# Mutating a minibinder against a Staphylococcus AP2/ERF domain-containing protein

The binder covers a patch formed by a strand, a helix and nearby loops of an AP2/ERF domain-containing protein from Staphylococcus. Exposed aromatic rings lie there among charged side chains.

Target sequence: MKKIYIENIDDYILVDDEDFERVNFYKWHKSYAHDTQRFLAQILGKKTALPVFILNNQYAYQKVKNNDFTRGNLGADKHSFRYRAPQKNSSSKYKGVSYDSKHNKWVASIYAEGEKKYLGRFVDEKECAKAYNKAVQKYWGGDGYLNDV

Starting binder, 67 residues: QTLREKYIEMAKERYRFLVKKGVPFAQSMTESEYIEWYLRMMKEILEEEARKKRAASKKKGGGGKNQ

The predicted pose of the binder on its target:
Amino acid sequence: MKKIYIENIDDYILVDDEDFERVNFYKWHKSYAHDTQRFLAQILGKKTALPVFILNNQYAYQKVKNNDFTRGNLGADKHSFRYRAPQKNSSSKYKGVSYDSKHNKWVASIYAEGEKKYLGRFVDEKECAKAYNKAVQKYWGGDGYLNDV
Amino acid sequence: QTLREKYIEMAKERYRFLVKKGVPFAQSMTESEYIEWYLRMMKEILEEEARKKRAASKKKGGGGKNQ
Repeated sequence: MKKIYIENIDDYILVDDEDFERVNFYKWHKSYAHDTQRFLAQILGKKTALPVFILNNQYAYQKVKNNDFTRGNLGADKHSFRYRAPQKNSSSKYKGVSYDSKHNKWVASIYAEGEKKYLGRFVDEKECAKAYNKAVQKYWGGDGYLNDV
Repeated sequence: QTLREKYIEMAKERYRFLVKKGVPFAQSMTESEYIEWYLRMMKEILEEEARKKRAASKKKGGGGKNQ
């Protein structure tokens, strides 16, 4: 892994060694919109996102939203809803997890096969997050957003 | 200002940033060496983009006859 320094902040992201030269050639800047950070560069006059550039694929995305842009943390799929991070205004920072205040428990769910699937109710919020990750494996072969648990 | 002059200025700006950040690749080069490398890389990038555009036009235009 090698560091790519960001132009508009005093910080960096990580890429695989094989991607370093081609990524480092350009100026990358951090943009933050709708509670989602993005890293962008102007490439031949076009604003290009870092995952899209690395994978050369318009459907490319970062699996876990952090500073890791190695290929192991990147995917590509037209099913973009599978890869969206949790909404900031939800009761949990974990995807597929919400709090049921009437029953004082956390609830795990996933939208798969055209419907909302109930994954269980747990006292521990992290157990719900793990249940969601298991459902991503079950329904999508692991091709979706995974909670950092 | 010519396209070459524009790329030279972009290369100088990029070099100074990378040296300031302590990036080993850039620190191992003089500014002139980096500019020459940058211009060579830009030439390769532009040539590859031109090849991709020609290939895409051939596929979209149905240039592949049923043979």

The binder's first helix faces the target's Tyr5, Glu7, Asp10 and the stretch from Asn24 to Lys27. Its third helix lies across the target's Glu21, Phe25 and Leu44. Each candidate is made by mutating the incumbent, the best binder so far, and is compared with it. All structures and changes in binding are computed, and none has been checked by experiment.

## 1. Arg14Phe

Does Arg14Phe send predicted binding up, down, or leave it flat?

Down, sharply. In the first helix, Arg14 hydrogen-bonds to the backbone of the target's Asn24 and Tyr26 and rests against Lys27. A phenyl ring cannot donate those bonds, which may be why no reliable binding arrangement emerges.

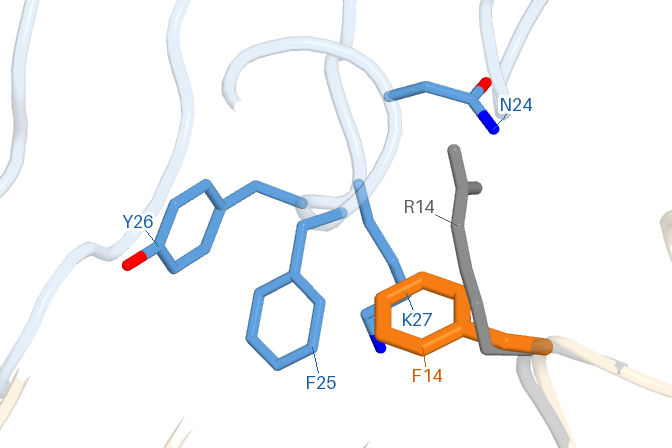
Arg14Phe overlaid on the earlier pose near target Asn24, Tyr26 and Lys27, with the old side chain gray, the new orange and the target blue. These views use one predicted model apiece and draw its polar contacts as dashes; the text counts only contacts that most of the models share.

## 2. Lys21Tyr

How does Lys21Tyr change affinity for the target?

It probably lowers it greatly. The binder's Lys21 lies against the target's Tyr5 and forms a salt bridge with Asp10. Tyrosine lacks the positive charge, a plausible reason why this candidate has no dependable pose.

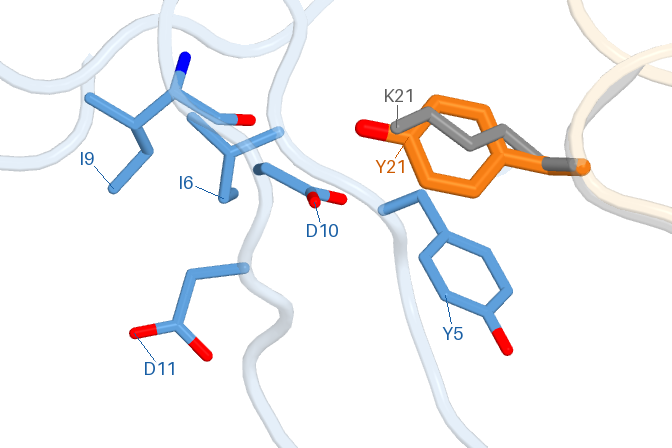
Lys21Tyr overlaid on the earlier pose near target Tyr5 and Asp10.

## 3. Arg14Tyr

Is the Arg14Tyr candidate predicted to bind more strongly?

No, it appears to bind far more weakly, and its placement is uncertain. Tyrosine can donate a hydrogen bond, but its rigid ring seems a poor substitute for arginine's flexible reach to the target backbone at Asn24 and Tyr26.

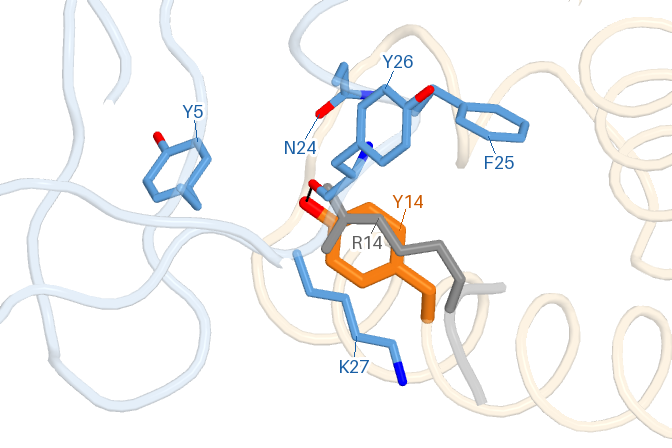
Arg14Tyr near target Asn24, Tyr26 and Lys27.

## 4. Ile45Val + Glu49Leu

Is Ile45Val + Glu49Leu predicted to be beneficial, detrimental or neutral?

Strongly detrimental, with no credible pose. In the third helix, Ile45 sits against the target's Phe25 and Leu44, and Glu49 also meets Leu44. Valine may leave a gap, while leucine removes a charge, but their effects cannot be separated.

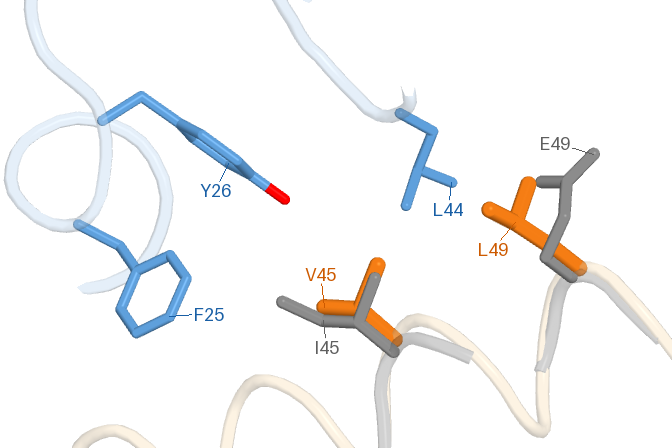
Ile45Val + Glu49Leu overlaid on the earlier pose near target Phe25 and Leu44.

## 5. Trp37Tyr

Does the Trp37Tyr candidate bind more tightly than the incumbent in the prediction?

Yes, it is modelled as binding more tightly. Trp37, in the third helix, leans on the target's Glu21 and Phe25. Tyrosine keeps that packing and adds a hydrogen bond to Glu21, so a ring tipped with a hydroxyl seems to suit this boundary between acidic and hydrophobic surface. This candidate becomes the incumbent.

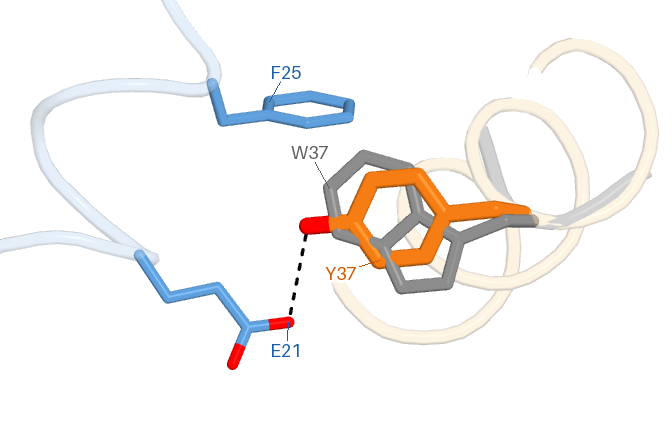
Trp37Tyr beside target Glu21 and Phe25.

## 6. Ile45Pro

Is computed binding up, down or flat with Ile45Pro?

Far down, and the binder finds no clear placement. Proline probably gives up much of isoleucine's contact with the target's Phe25 and Leu44. It also lacks a backbone NH and may kink the third helix.

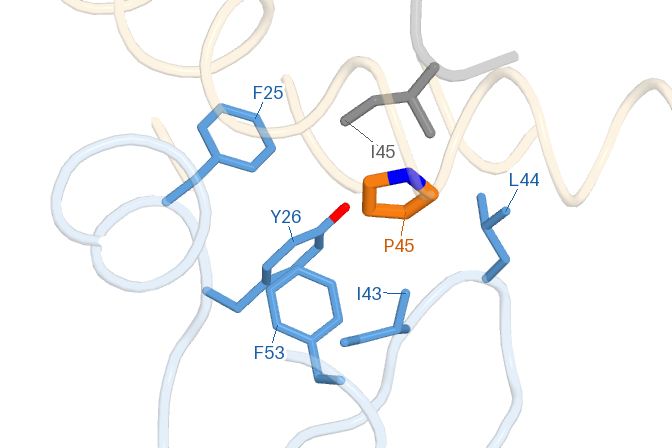
Ile45Pro overlaid on the earlier pose near target Phe25 and Leu44.

## 7. Phe17His

What does Phe17His do to predicted affinity?

It probably leaves it about unchanged. Phe17, in the first helix, rests on the target's Tyr5 and Glu7. His17 instead hydrogen-bonds to the target's Asp143, with the binder in a different pose. The tie therefore does not show that histidine works at the original site, and the incumbent stays.

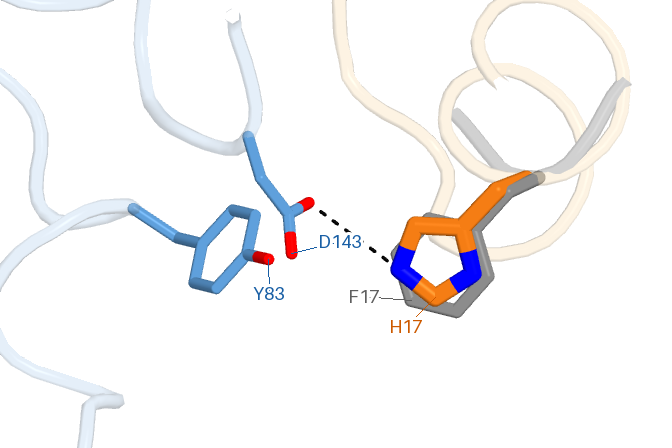
Phe17His near target Tyr83 and Asp143, with the old binder overlaid on the new pose.

## 8. Tyr38Arg

Is the Tyr38Arg candidate expected to bind more strongly?

No, it appears much weaker and has no trustworthy pose. Tyr38 is among the third-helix residues surrounding the target's Phe25. Replacing its ring with a flexible, charged side chain likely disrupts that hydrophobic cluster.

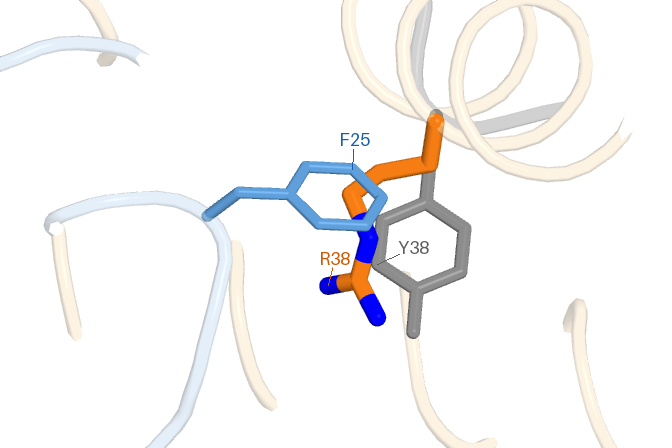
Tyr38Arg overlaid on the earlier pose near target Phe25.

## 9. Ser28Pro + Lys60Asn

Which predicted label fits Ser28Pro + Lys60Asn: beneficial, detrimental or neutral?

Detrimental. Neither position, in the second and third helices respectively, touches the target consistently before or after. The binder's Arg14 even gains a hydrogen bond to the target's Asn24, so the contacts do not explain the decline.

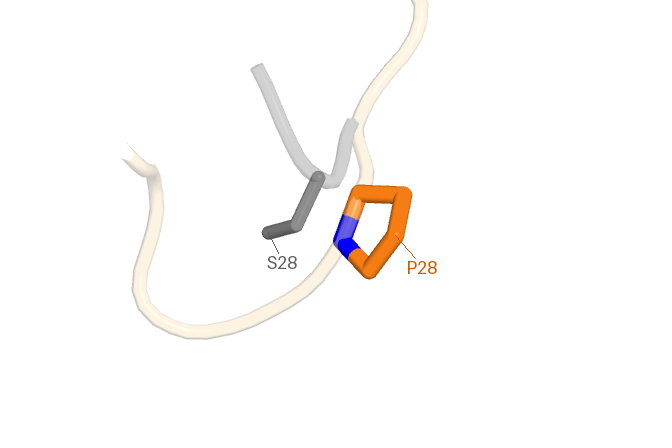
Ser28Pro, with no target residue close enough to draw.

## 10. Arg14Leu + Lys21Phe

Is the Arg14Leu + Lys21Phe candidate modelled as binding more tightly than the incumbent?

No, predicted binding is far weaker, with no settled pose. In the incumbent, Arg14 forms a salt bridge with the target's Glu7 alongside its backbone bonds, and Lys21 pairs with the target's Asp10. Hydrophobic replacements can supply none of these interactions, though each mutation's share of the loss is unknown.

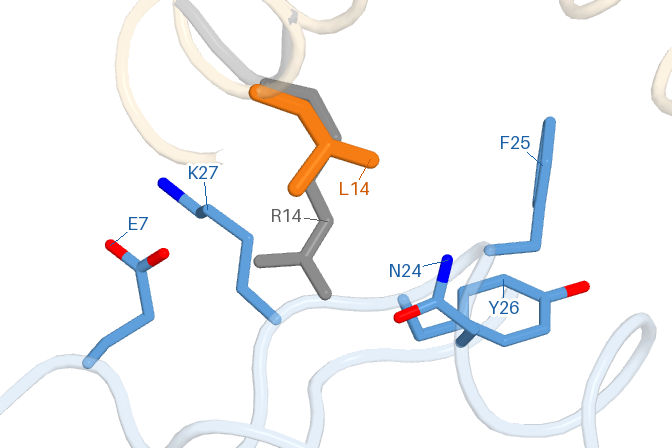
Arg14Leu overlaid on the earlier pose near target Glu7, Asn24, Tyr26 and Lys27.

## 11. Phe17Lys + Leu18Tyr

Up, down or flat: where does Phe17Lys + Leu18Tyr take predicted binding?

Steeply down, leaving no reliable pose. Lysine removes the ring that lies on the target's Tyr5 and Glu7. Tyrosine adds bulk where Leu18 only grazes the target's Asn24. Lost packing, crowding or both could be responsible.

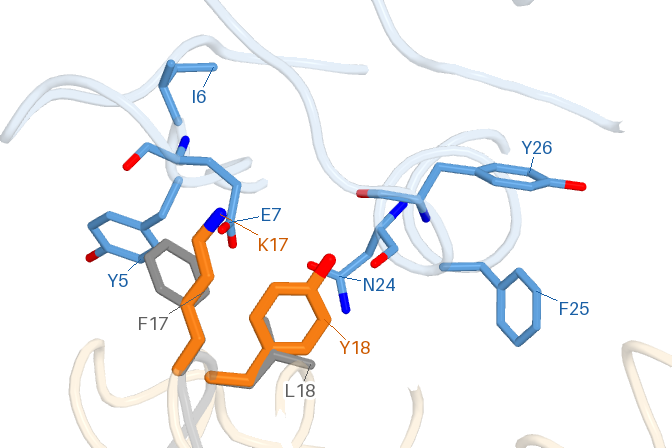
Phe17Lys + Leu18Tyr overlaid on the earlier pose near target Tyr5, Glu7 and Asn24.

## 12. Met41Tyr

How is Met41Tyr expected to change affinity?

It probably lowers it by a wide margin. Met41, in the third helix, fits against the target's Phe25, and the candidate has no convincing pose. Flexible methionine may mould around that ring where a stiff, wider tyrosine cannot.

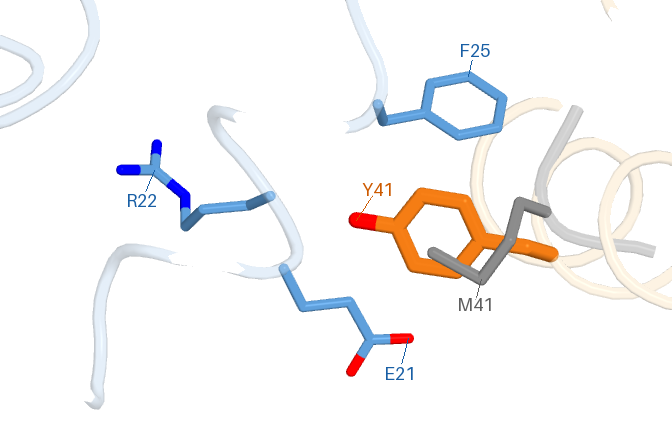
Met41Tyr overlaid on the earlier pose near target Glu21, Arg22 and Phe25.

## 13. Tyr38Pro

Is stronger binding predicted for Tyr38Pro?

No, it appears far weaker, and its position on the target is unresolved. Like arginine earlier, proline removes the aromatic partner of the target's Phe25. It may also distort the helix carrying the neighbouring contacts.

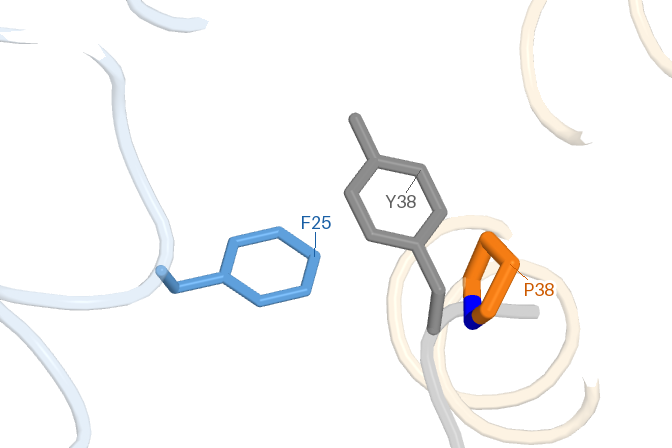
Tyr38Pro overlaid on the earlier pose near target Phe25.

## 14. Ile45Met

Does Ile45Met come out as beneficial, detrimental or neutral in the prediction?

Heavily detrimental, without a dependable pose. Methionine is hydrophobic too, but longer and unbranched. Together with the proline and valine-containing candidates, this suggests that the space by the target's Phe25 and Leu44 favors isoleucine's particular shape.

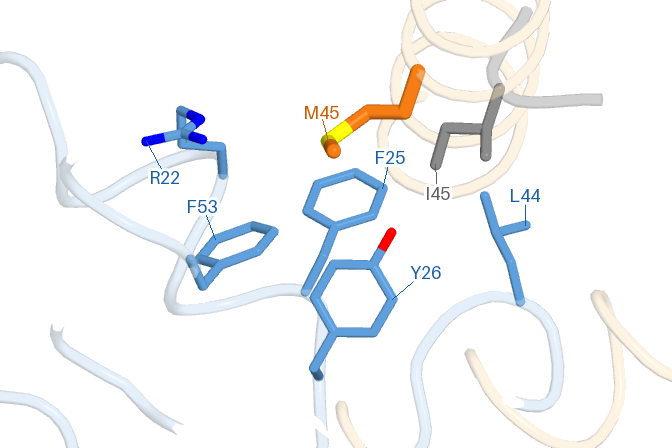
Ile45Met near target Phe25, Tyr26 and Leu44.

## 15. Glu13Asp + Glu47Ala

Is the Glu13Asp + Glu47Ala candidate predicted to bind more tightly than the incumbent?

Yes, it is expected to bind more tightly. Glu13, in the first helix, pairs with the target's Lys27 in the starting design but only brushes it in the incumbent. The shorter Asp13 restores that salt bridge, despite sitting near the target's like-charged Glu7. Position 47 makes no lasting target contact as either residue, though alanine could stabilize the third helix. The bridge is a plausible cause, but neither mutation is tested alone. Both join Tyr37 in the new incumbent.

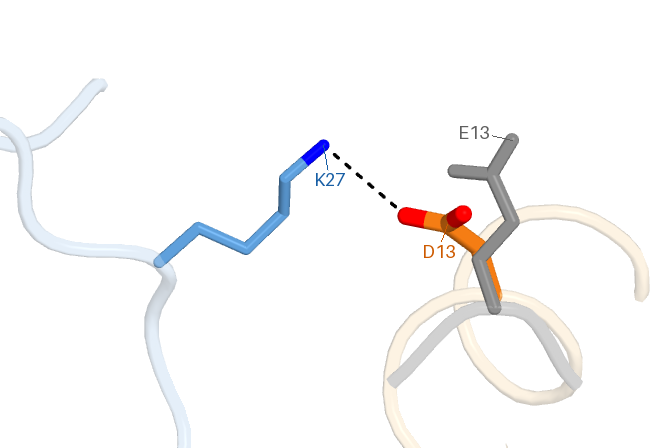
Glu13Asp beside target Lys27.

## 16. Tyr38Phe + Leu46Lys

Does modelled binding go up, go down or stay flat with Tyr38Phe + Leu46Lys?

It goes down a long way. Phe38 still meets the target's Phe25, and Lys46 skims the target's Leu44 just as Leu46 does. These contacts account for little here, and the loss cannot be assigned to either mutation.

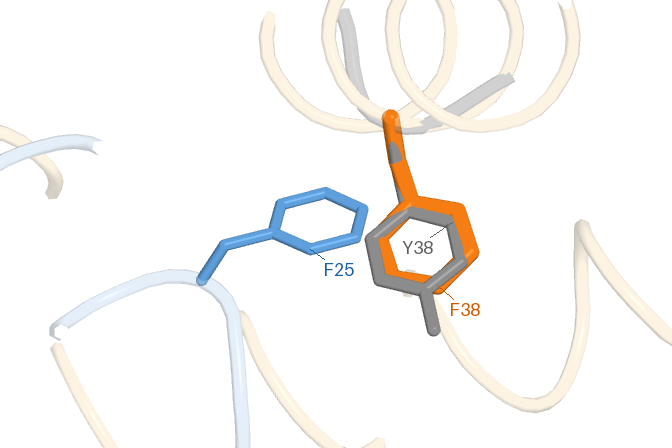
Tyr38Phe beside target Phe25.

## 17. What follows from Phe17Arg

How does Phe17Arg alter computed affinity?

It probably lowers it severely. Arg17 makes no persistent target contact, giving up the packing on Tyr5 and Glu7, and the binder shifts. Its Asp13 and Arg14 lose their salt bridges to the target's Lys27 and Glu7, and Arg14 releases the Asn24 backbone. New hydrogen bonds, from Arg14 to the target's Phe25 backbone and from Tyr37 to its Asn24 and Glu21 backbone, apparently do not compensate. Since histidine also changes the pose, phenylalanine may help hold the first helix in place.

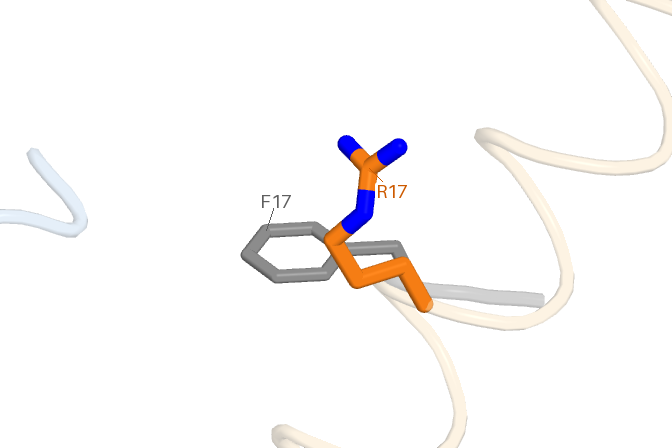
Phe17Arg with the old binder overlaid on the new pose and no target residue close enough to draw.

## 18. Glu49Ala

Is the Glu49Ala candidate predicted to bind more strongly?

No, it appears comparable, so the incumbent stays. Glu49 lies against the target's Leu44, which alanine scarcely reaches. That contact seems to contribute little.

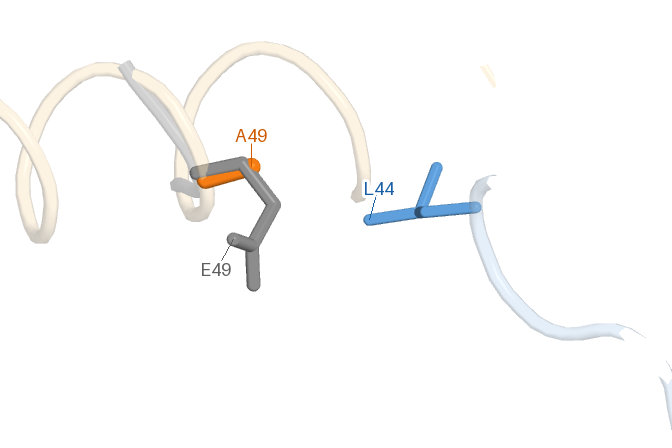
Glu49Ala beside target Leu44.

## What does this target want from a binder?

The best design carries Glu13Asp + Trp37Tyr + Glu47Ala. It is predicted to bind better than the start, with a confidently modelled interface.

Final binder: QTLREKYIEMAKDRYRFLVKKGVPFAQSMTESEYIEYYLRMMKEILAEEARKKRAASKKKGGGGKNQ

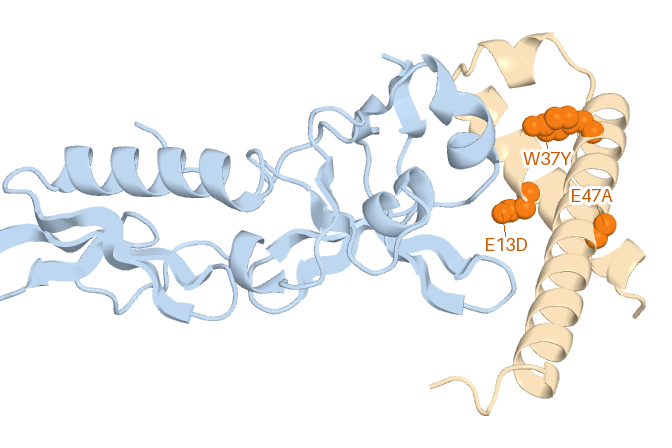
The final complex, with the target pale blue, the binder pale orange and the side chains that differ from the start as orange spheres.

On the binder's first helix, the predictions favor matched charges around an aromatic contact. Arg14 reaches the target's Glu7 and the backbone of Asn24 and Tyr26, while Lys21 pairs with the target's Asp10. Asp13, which arrives together with Ala47, pairs with the target's Lys27. The binder's Phe17, Lys21 and loop residue Val23 cover the target's Tyr5.

On the third helix, they favor a close hydrophobic fit around the target's Phe25, supplied by Tyr37, Tyr38, Met41, Met42 and Ile45. Tyr37 adds a hydrogen bond to the target's Glu21, and Ile45 extends to its Leu44. Position 49 tolerates alanine.

The predictions argue against aromatic or hydrophobic replacements at binder positions 14 and 21, positive charge at 17 or 38, tyrosine at 41, reshaping Ile45, and proline in the contacting part of the third helix.